# Single-residue edits to a minibinder against an ANTAR domain-containing protein

The target was an ANTAR domain-containing protein, possibly one domain of a longer chain. Its site was mostly helical, with a nonpolar patch bordered by polar and charged side chains.

Target sequence: MQRTATIQAEQVNLAVEATWGSVSPGQDVAALRTENDQLRRTMAGRAVIDQACGMVMVLTPCRWSAARGLLVDVARQCDLRLREVAAALVATTEDKSLPEQIHRALRRALRRLHAADRR

Starting 63-residue minibinder: SKVEEILREFIKAVREVKDEIRRQARKHGISPYDYYDSNAKEILKTLLRIIAKFSKRLKKEFQ

Folding the sequences together gives this model.
């Protein structure tokens, strides 16, 4: 039986292994660890945004590009980073409440998306 | 499999919400988007709860 969390962890591990495989002789171990940590954080940040986009596509009929645009709209309304909005949305799957500021911005962004779709 | 069963139930639960939106829109003579926008607070709450419930069930299968 395959698990979604296990598959995601394996994908991250493969990316780390590929990074190590490209290491030149004589490189500083500390510099390599720092580069690997940065890559892992970048990949995790993309994962949460992708998860939030998937949630938006459940919340309203839209294409992937429209879902990402909706999250950008919410981030601008709230003066937050895209990752922060995405993380807040995904956190609702962990029994956390969506902050009211983000909830209002989401409703406004949805209204704008729906108005564009009427045309 | 158990995961497939959970996903089918999830899709069905979301479809039922969307079908209800369409039914109410027809009853009120407005577009489904207009009905959604007028009731977005409650519709978003419902959809987010469905997502959370099924996410929790899926996590148990991967622990």
């Amino acid at each position: 039986m395959q698990r979604t969390a296990t598959i995601q962890a394996e994908q991250v591990n493969l990316a780390v292994e590929a990074t190590w495989g490209s290491v030149s002789p004589g490189q500083d171990v500390a510099a390599l660890r720092t580069e690997n940590d940065q890559l892992r954080r970048t990949m995790a940040g993309r994962a949460v945004i992708d998860q939030a986009c998937g949630m938006v596509m459940v919340l309203t009929p839209c294409r992937w590009s429209a879902a990402r645009g909706l999250l950008v709209d919410v981030a601008r309304q709230c003066d937050l980073r895209l990752r922060e909005v995405a993380a807040a949305l995904v956190a609702t799957t962990e029994d956390k409440s969506l902050p009211e500021q983000i909830h209002r911005a989401l409703r406004r962004a949805l209204r704008r998306l729906h108005a564009a779709d009427r045309r | 499999s158990k995961v497939e069963e959970i996903l089918r139930e999830f899709i069905k639960a979301v479809r039922e919400v969307k079908d209800e939106i369409r039914r109410q829109a027809r009853k009120h003579g407005i577009s489904p988007y207009d009905y959604y926008d007028s009731n977005a607070k409650e519709i978003l709450k419902t959809l987010l709860r469905i997502i959370a419930k099924f996410s929790k069930r899926l996590k148990k299968e991967f622990q």

All structures, and all judgments of whether an edit strengthened, weakened or preserved binding, were computed rather than measured. Each variant carried one edit to the binder and was compared with the template, the best design up to that point.

## 1. Position 37, D to H

For the variant with D to H at position 37, predicted binding deteriorated. In the template, D37 on the binder's second helix lay against target R111 and H114 and hydrogen-bonded to H114. The variant could not be placed reliably, but a bulkier, largely neutral ring may have suited this basic surface less than a carboxylate.

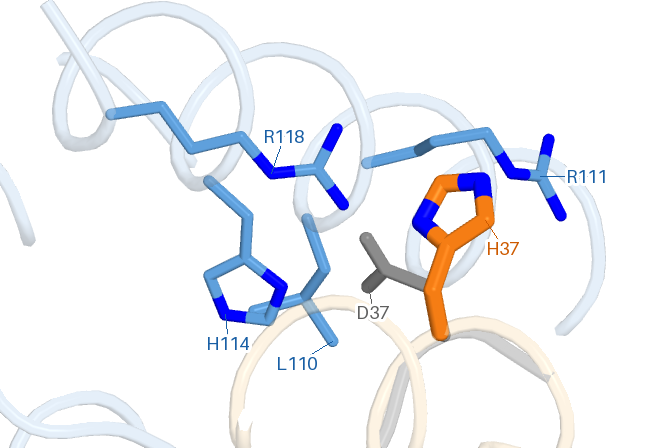
D to H at position 37, overlaid on the template's pose, with the old side chain gray, the new one orange and target L110, R111, H114 and R118 blue. These views use one predicted model apiece and draw its polar contacts as dashes; the description keeps to bonds found in a majority of the models.

## 2. Position 18, K to A

K to A at position 18 pushed predicted binding sharply downward. K18, on the binder's first helix, only grazed target M57 and V58, and the alanine variant had no dependable pose. Such light contacts did not explain so large a loss.

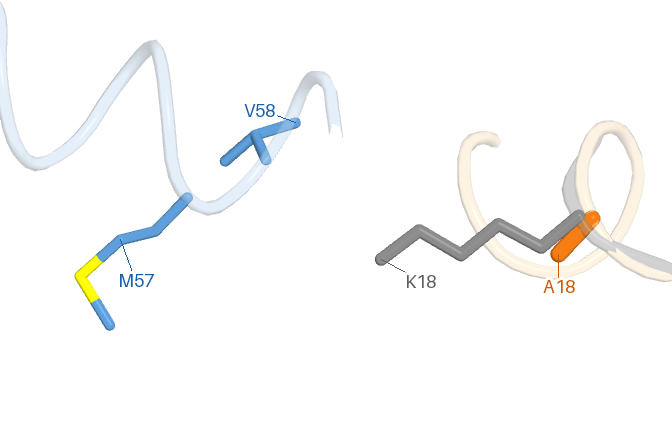
K to A at position 18, overlaid on the template's pose beside target M57 and V58.

## 3. Position 34, D to E

The computed verdict on D to E at position 34 was reduced binding. D34, early in the binder's second helix, formed a salt bridge with target R118. Glutamate kept the charge, so its extra methylene may have spoiled the geometry, although the variant's placement was too uncertain to show this.

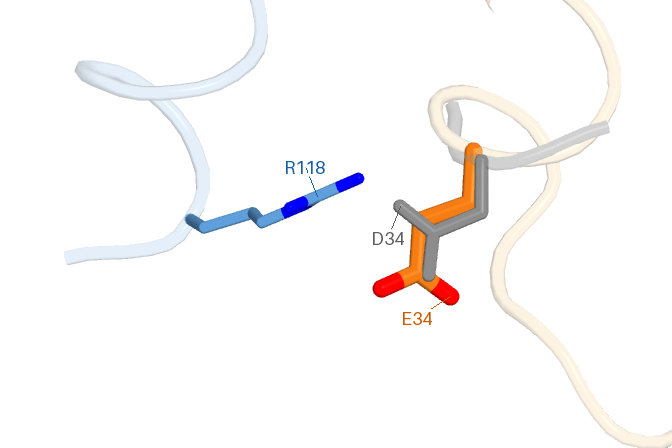
D to E at position 34, overlaid on the template's pose beside target R118.

## 4. Position 41, K to R

With K to R at position 41 included, the binder was predicted to outbind the template by a wide margin. K41, on the second helix, had only brushed target H103 and R107. R41 packed against both and formed a salt bridge with target E100. These gains from the longer side chain and its flat guanidinium group apparently outweighed the nearby positive charge of R107. This variant became the template.

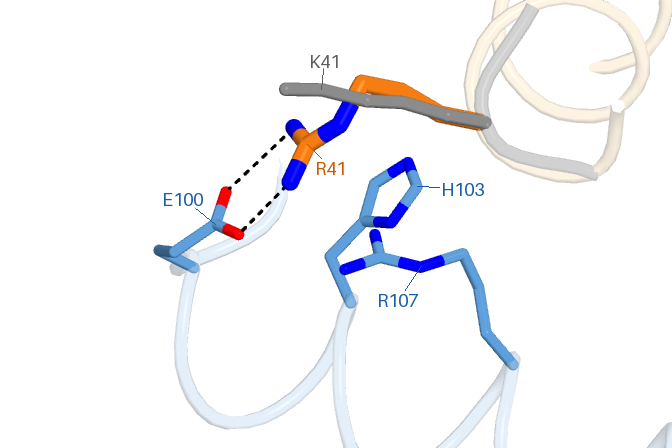
K to R at position 41, with target E100, H103 and R107.

## 5. Position 41, R to D

Relative to the new template, R to D at position 41 greatly lowered predicted affinity. D41 still lay against target H103 and R107, but its salt bridge was to R107 instead of target E100. Binder K18 also gained a hydrogen bond to the backbone of target V58. Neither compensated, suggesting that arginine's reach to E100 mattered more than pairing with R107.

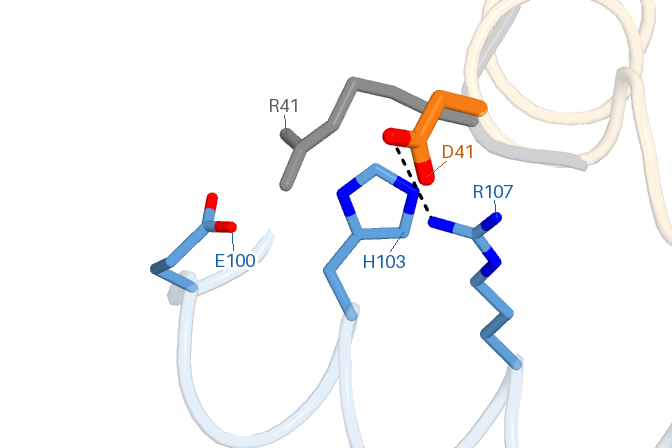
R to D at position 41, with target E100, H103 and R107.

## 6. Position 48, L to G

For L to G at position 48, modelled binding deteriorated severely. L48, midway along the binder's second helix, had rested on target L59, and the variant gave no trustworthy pose. Glycine removed the nonpolar side chain and probably also loosened the helix.

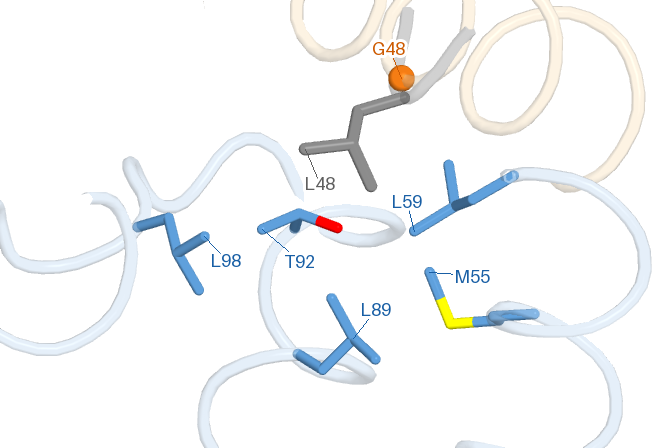
L to G at position 48, overlaid on the template's pose among target M55, L59, L89, T92 and L98.

## 7. Position 36, Y to W

Y to W at position 36 drove predicted binding steeply downward. Y36, on the second helix, lay against target H114 and hydrogen-bonded to the backbone of target L59. W36 touched target L110 and H114, and binder L44 gained contact with target R107, but the hydrogen bond disappeared. The tyrosine hydroxyl seemed to be worth more than the added packing.

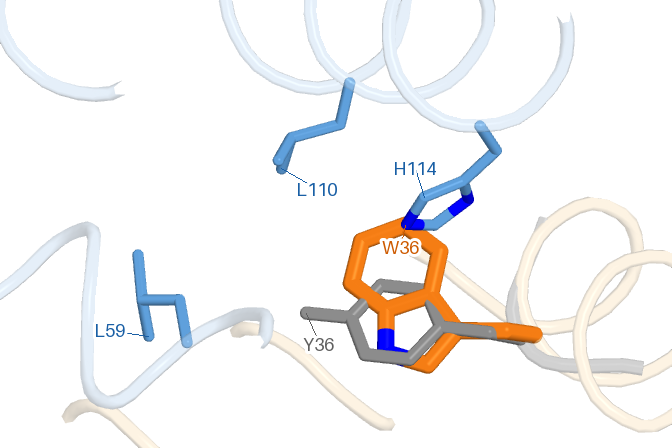
Y to W at position 36, with target L59, L110 and H114.

## 8. Position 51, I to V

The verdict on I to V at position 51 was greatly reduced predicted binding. I51, on the second helix, sat against target M55 and V58. No reliable pose emerged for the variant, but valine, one carbon smaller, may have left this nonpolar patch underfilled.

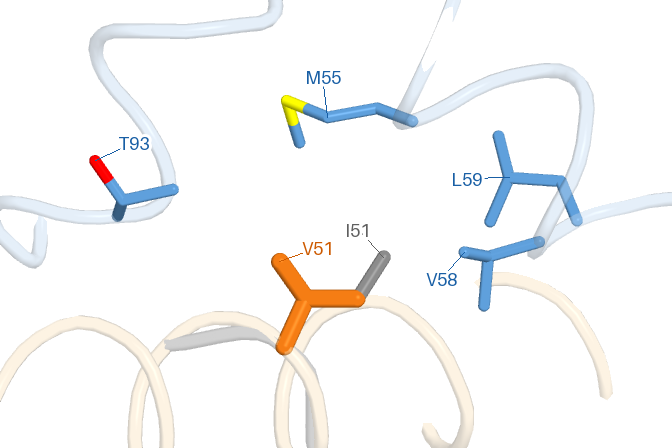
I to V at position 51, overlaid on the template's pose near target M55, V58, L59 and T93.

## 9. Position 33, Y to D

Carrying Y to D at position 33, the binder was expected to fall far short of the template. Y33, near the start of the second helix, lay against target H114 and R118, whereas the variant's placement was unresolved. A small acid apparently could not replace the ring's broad surface, even near an arginine.

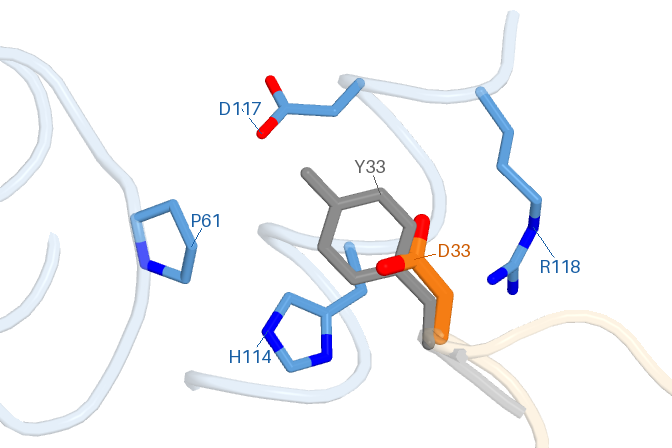
Y to D at position 33, overlaid on the template's pose near target P61, H114, D117 and R118.

## 10. Position 37, D to I

Against the template, D to I at position 37 lowered computed affinity sharply. D37 had contacted target R111 and H114, and the variant could not be positioned with confidence. Isoleucine's side chain could offer neither a negative charge nor the hydrogen bond to H114, which plausibly accounted for the loss.

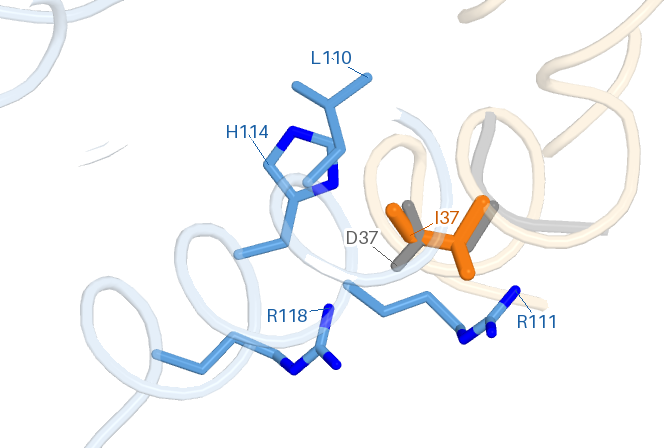
D to I at position 37, overlaid on the template's pose near target L110, R111, H114 and R118.

## 11. Position 56, K to R

For K to R at position 56, predicted binding deteriorated greatly. At this position, late in the second helix, both lysine and arginine formed a salt bridge with target D95. The contacts therefore left the loss unexplained.

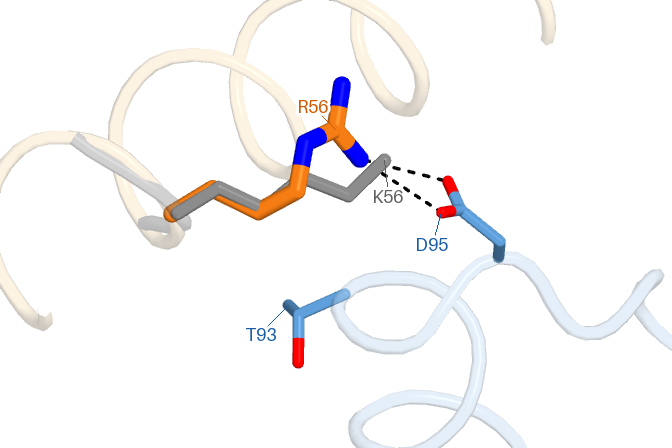
K to R at position 56, with target T93 and D95.

## 12. Position 44, L to F

L to F at position 44 sent modelled binding far lower. L44, on the second helix, nestled among target L59, H103, L106 and L110. The variant lacked a credible pose, possibly because the rigid aromatic ring was too large for that space.

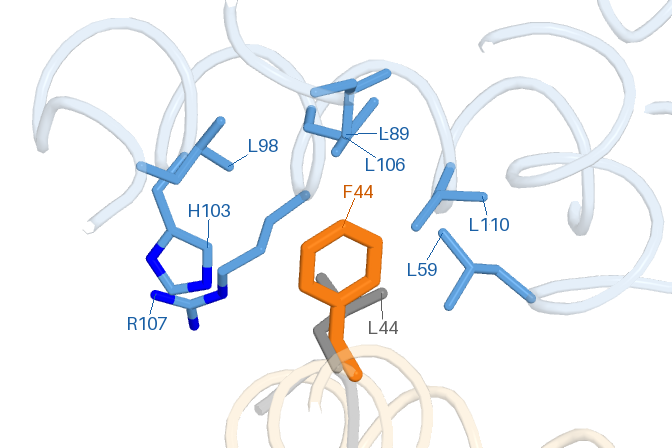
L to F at position 44, with target L59, L89, L98, H103, L106, R107 and L110.

## 13. Position 45, K to D

The computed verdict on K to D at position 45 was improved binding. K45, on the second helix, had made no lasting contact with the target, whereas D45 hydrogen-bonded to target H103. That bond was the likely source of the gain, and the acid may also have steadied binder R41, one turn away. The edit joined R41 in the template.

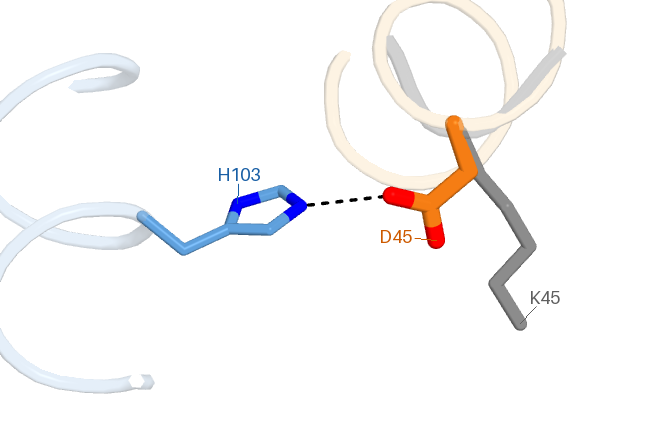
K to D at position 45, with target H103.

## 14. Position 52, A to G

With A to G at position 52, the binder was predicted to trail the template by a wide margin. The methyl group of A52, on the second helix, rested on target T93, which G52 scarcely reached. Lost packing and a more flexible backbone may both have contributed.

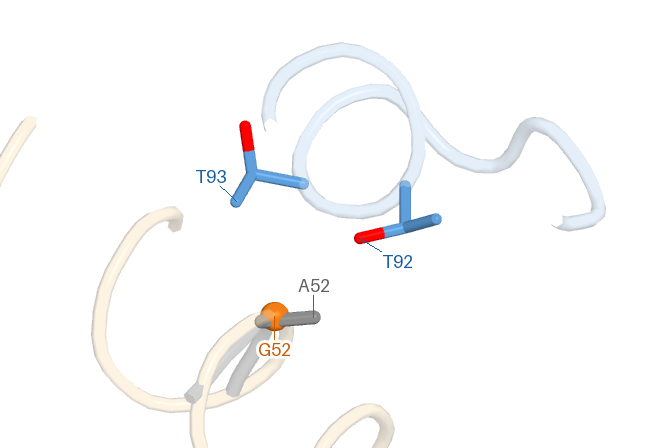
A to G at position 52, with target T92 and T93.

## 15. Position 44, L to I

With the template as the baseline, L to I at position 44 raised predicted affinity. I44 kept leucine's contacts with target H103, L106 and L110 but lost the one with target L59, so contacts alone did not explain the gain. Taken with the phenylalanine result, this suggested a space suited to a medium aliphatic side chain and sensitive to its branching. I44 was carried forward with R41 and D45.

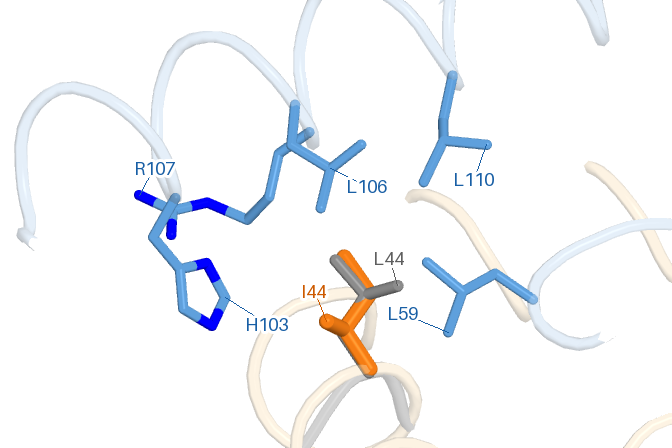
L to I at position 44, with target L59, H103, L106, R107 and L110.

## 16. Position 31, S to R

S to R at position 31 pushed computed binding strongly downward. S31, in the loop between the binder's helices, only skimmed target R118. R31 brought a positive charge close to that arginine, and binder Y33 lost its packing against target D117 and R118. Repulsion may thus have disturbed this end of the interface.

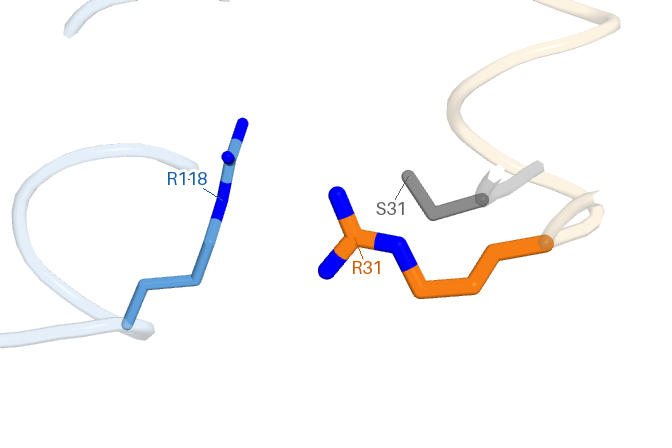
S to R at position 31, with target R118.

## 17. Position 37, D to E

The verdict on D to E at position 37 was reduced predicted binding. E37 still touched target R111 and gained a salt bridge with target R118, but lost aspartate's packing and hydrogen bond with target H114. Binder Y33 also lost contact with target D117. Alongside the histidine and isoleucine results, this implied a preference for a short acid positioned to meet H114.

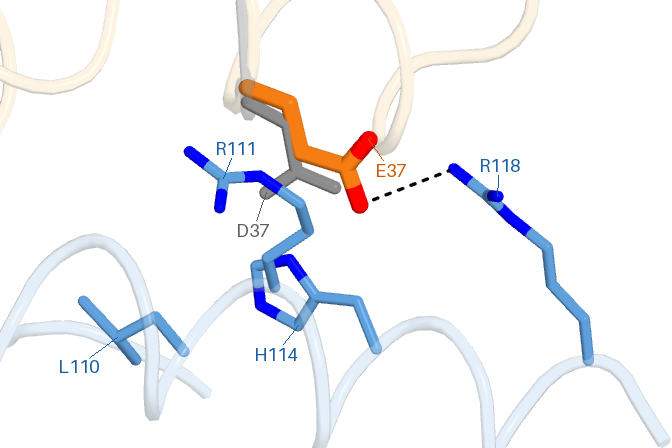
D to E at position 37, with target L110, R111, H114 and R118.

## 18. Position 33, Y to D

With Y to D at position 33 introduced into the updated template, the binder was expected to underperform it. Y33 had lain against target H114, D117 and R118, but D33 retained only H114, and the pose shifted. Loss of the ring, perhaps with repulsion from D117, was a likely cause.

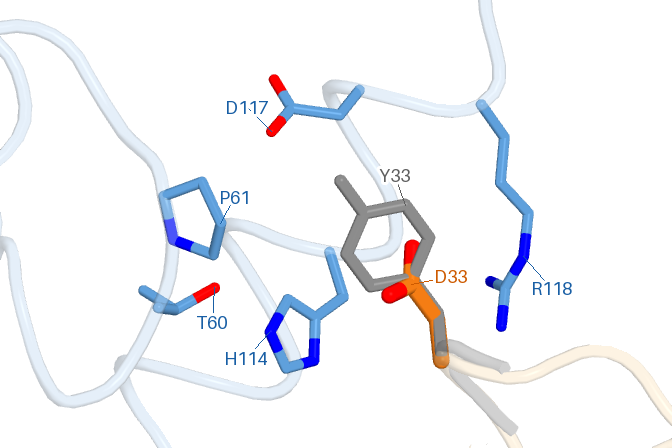
Y to D at position 33, with target T60, P61, H114, D117 and R118.

## 19. Position 33, Y to H

Y to H at position 33 kept predicted affinity at about the template's level. H33 preserved the contacts with target H114 and D117, though not R118, and binder K18 gained contact with target P61. Unlike aspartate, the smaller ring seemed to supply enough flat surface. The template kept Y33.

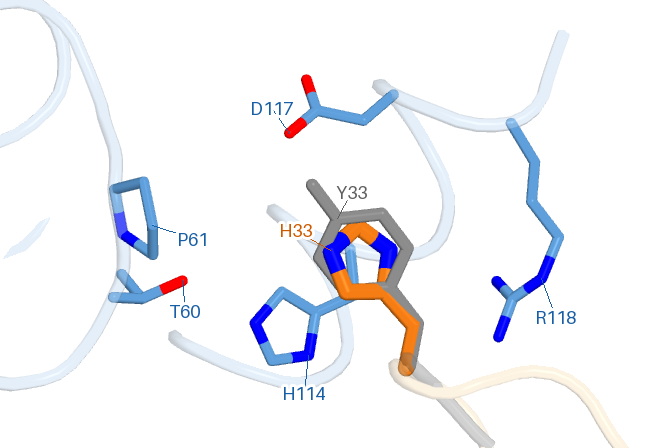
Y to H at position 33, with target T60, P61, H114, D117 and R118.

## The best design and the target's preferences

The best design combined K to R at position 41, L to I at position 44 and K to D at position 45. It was predicted to bind far better than the starting design, and its interface was modelled with confidence.

Final sequence: SKVEEILREFIKAVREVKDEIRRQARKHGISPYDYYDSNAREIIDTLLRIIAKFSKRLKKEFQ

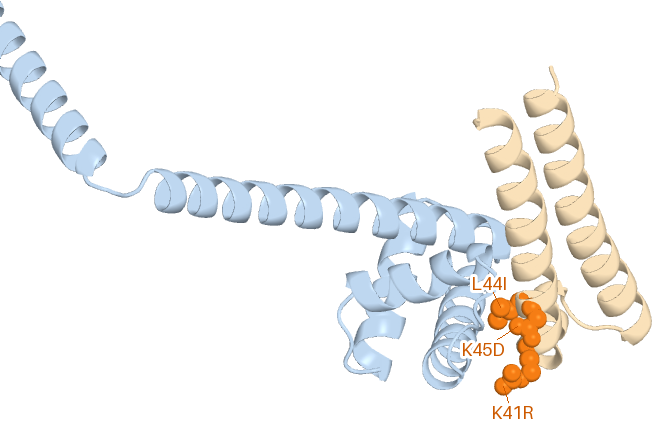
The whole final complex, with the target pale blue, the binder pale orange and the side chains that differ from the start as orange spheres.

The predictions favored an interface carried mainly by the binder's second helix. Its nonpolar core called for closely sized aliphatic side chains: I44 against target H103, L106 and L110, L48 against target L59, I51 against target M55 and V58, and A52 against target T93. Binder F10, V14 and L47 also covered the nonpolar patch but were not varied.

Around that core, the predictions favored arginine at binder position 41 for target E100, lysine at 56 for target D95, and aspartates at 34, 37 and 45 for target R118, H114 and H103, respectively. They also favored tyrosine at binder position 36, hydrogen-bonded to the backbone of target L59, and a tyrosine or histidine ring at 33.

They argued against glycine at binder positions 48 and 52, valine at 51, phenylalanine at 44, tryptophan at 36, alanine at 18, aspartate at 33 or 41, histidine or isoleucine at 37, and arginine at 31 beside target R118. Matching charge was not enough, since glutamate at 34 or 37 and arginine at 56 each weakened predicted binding.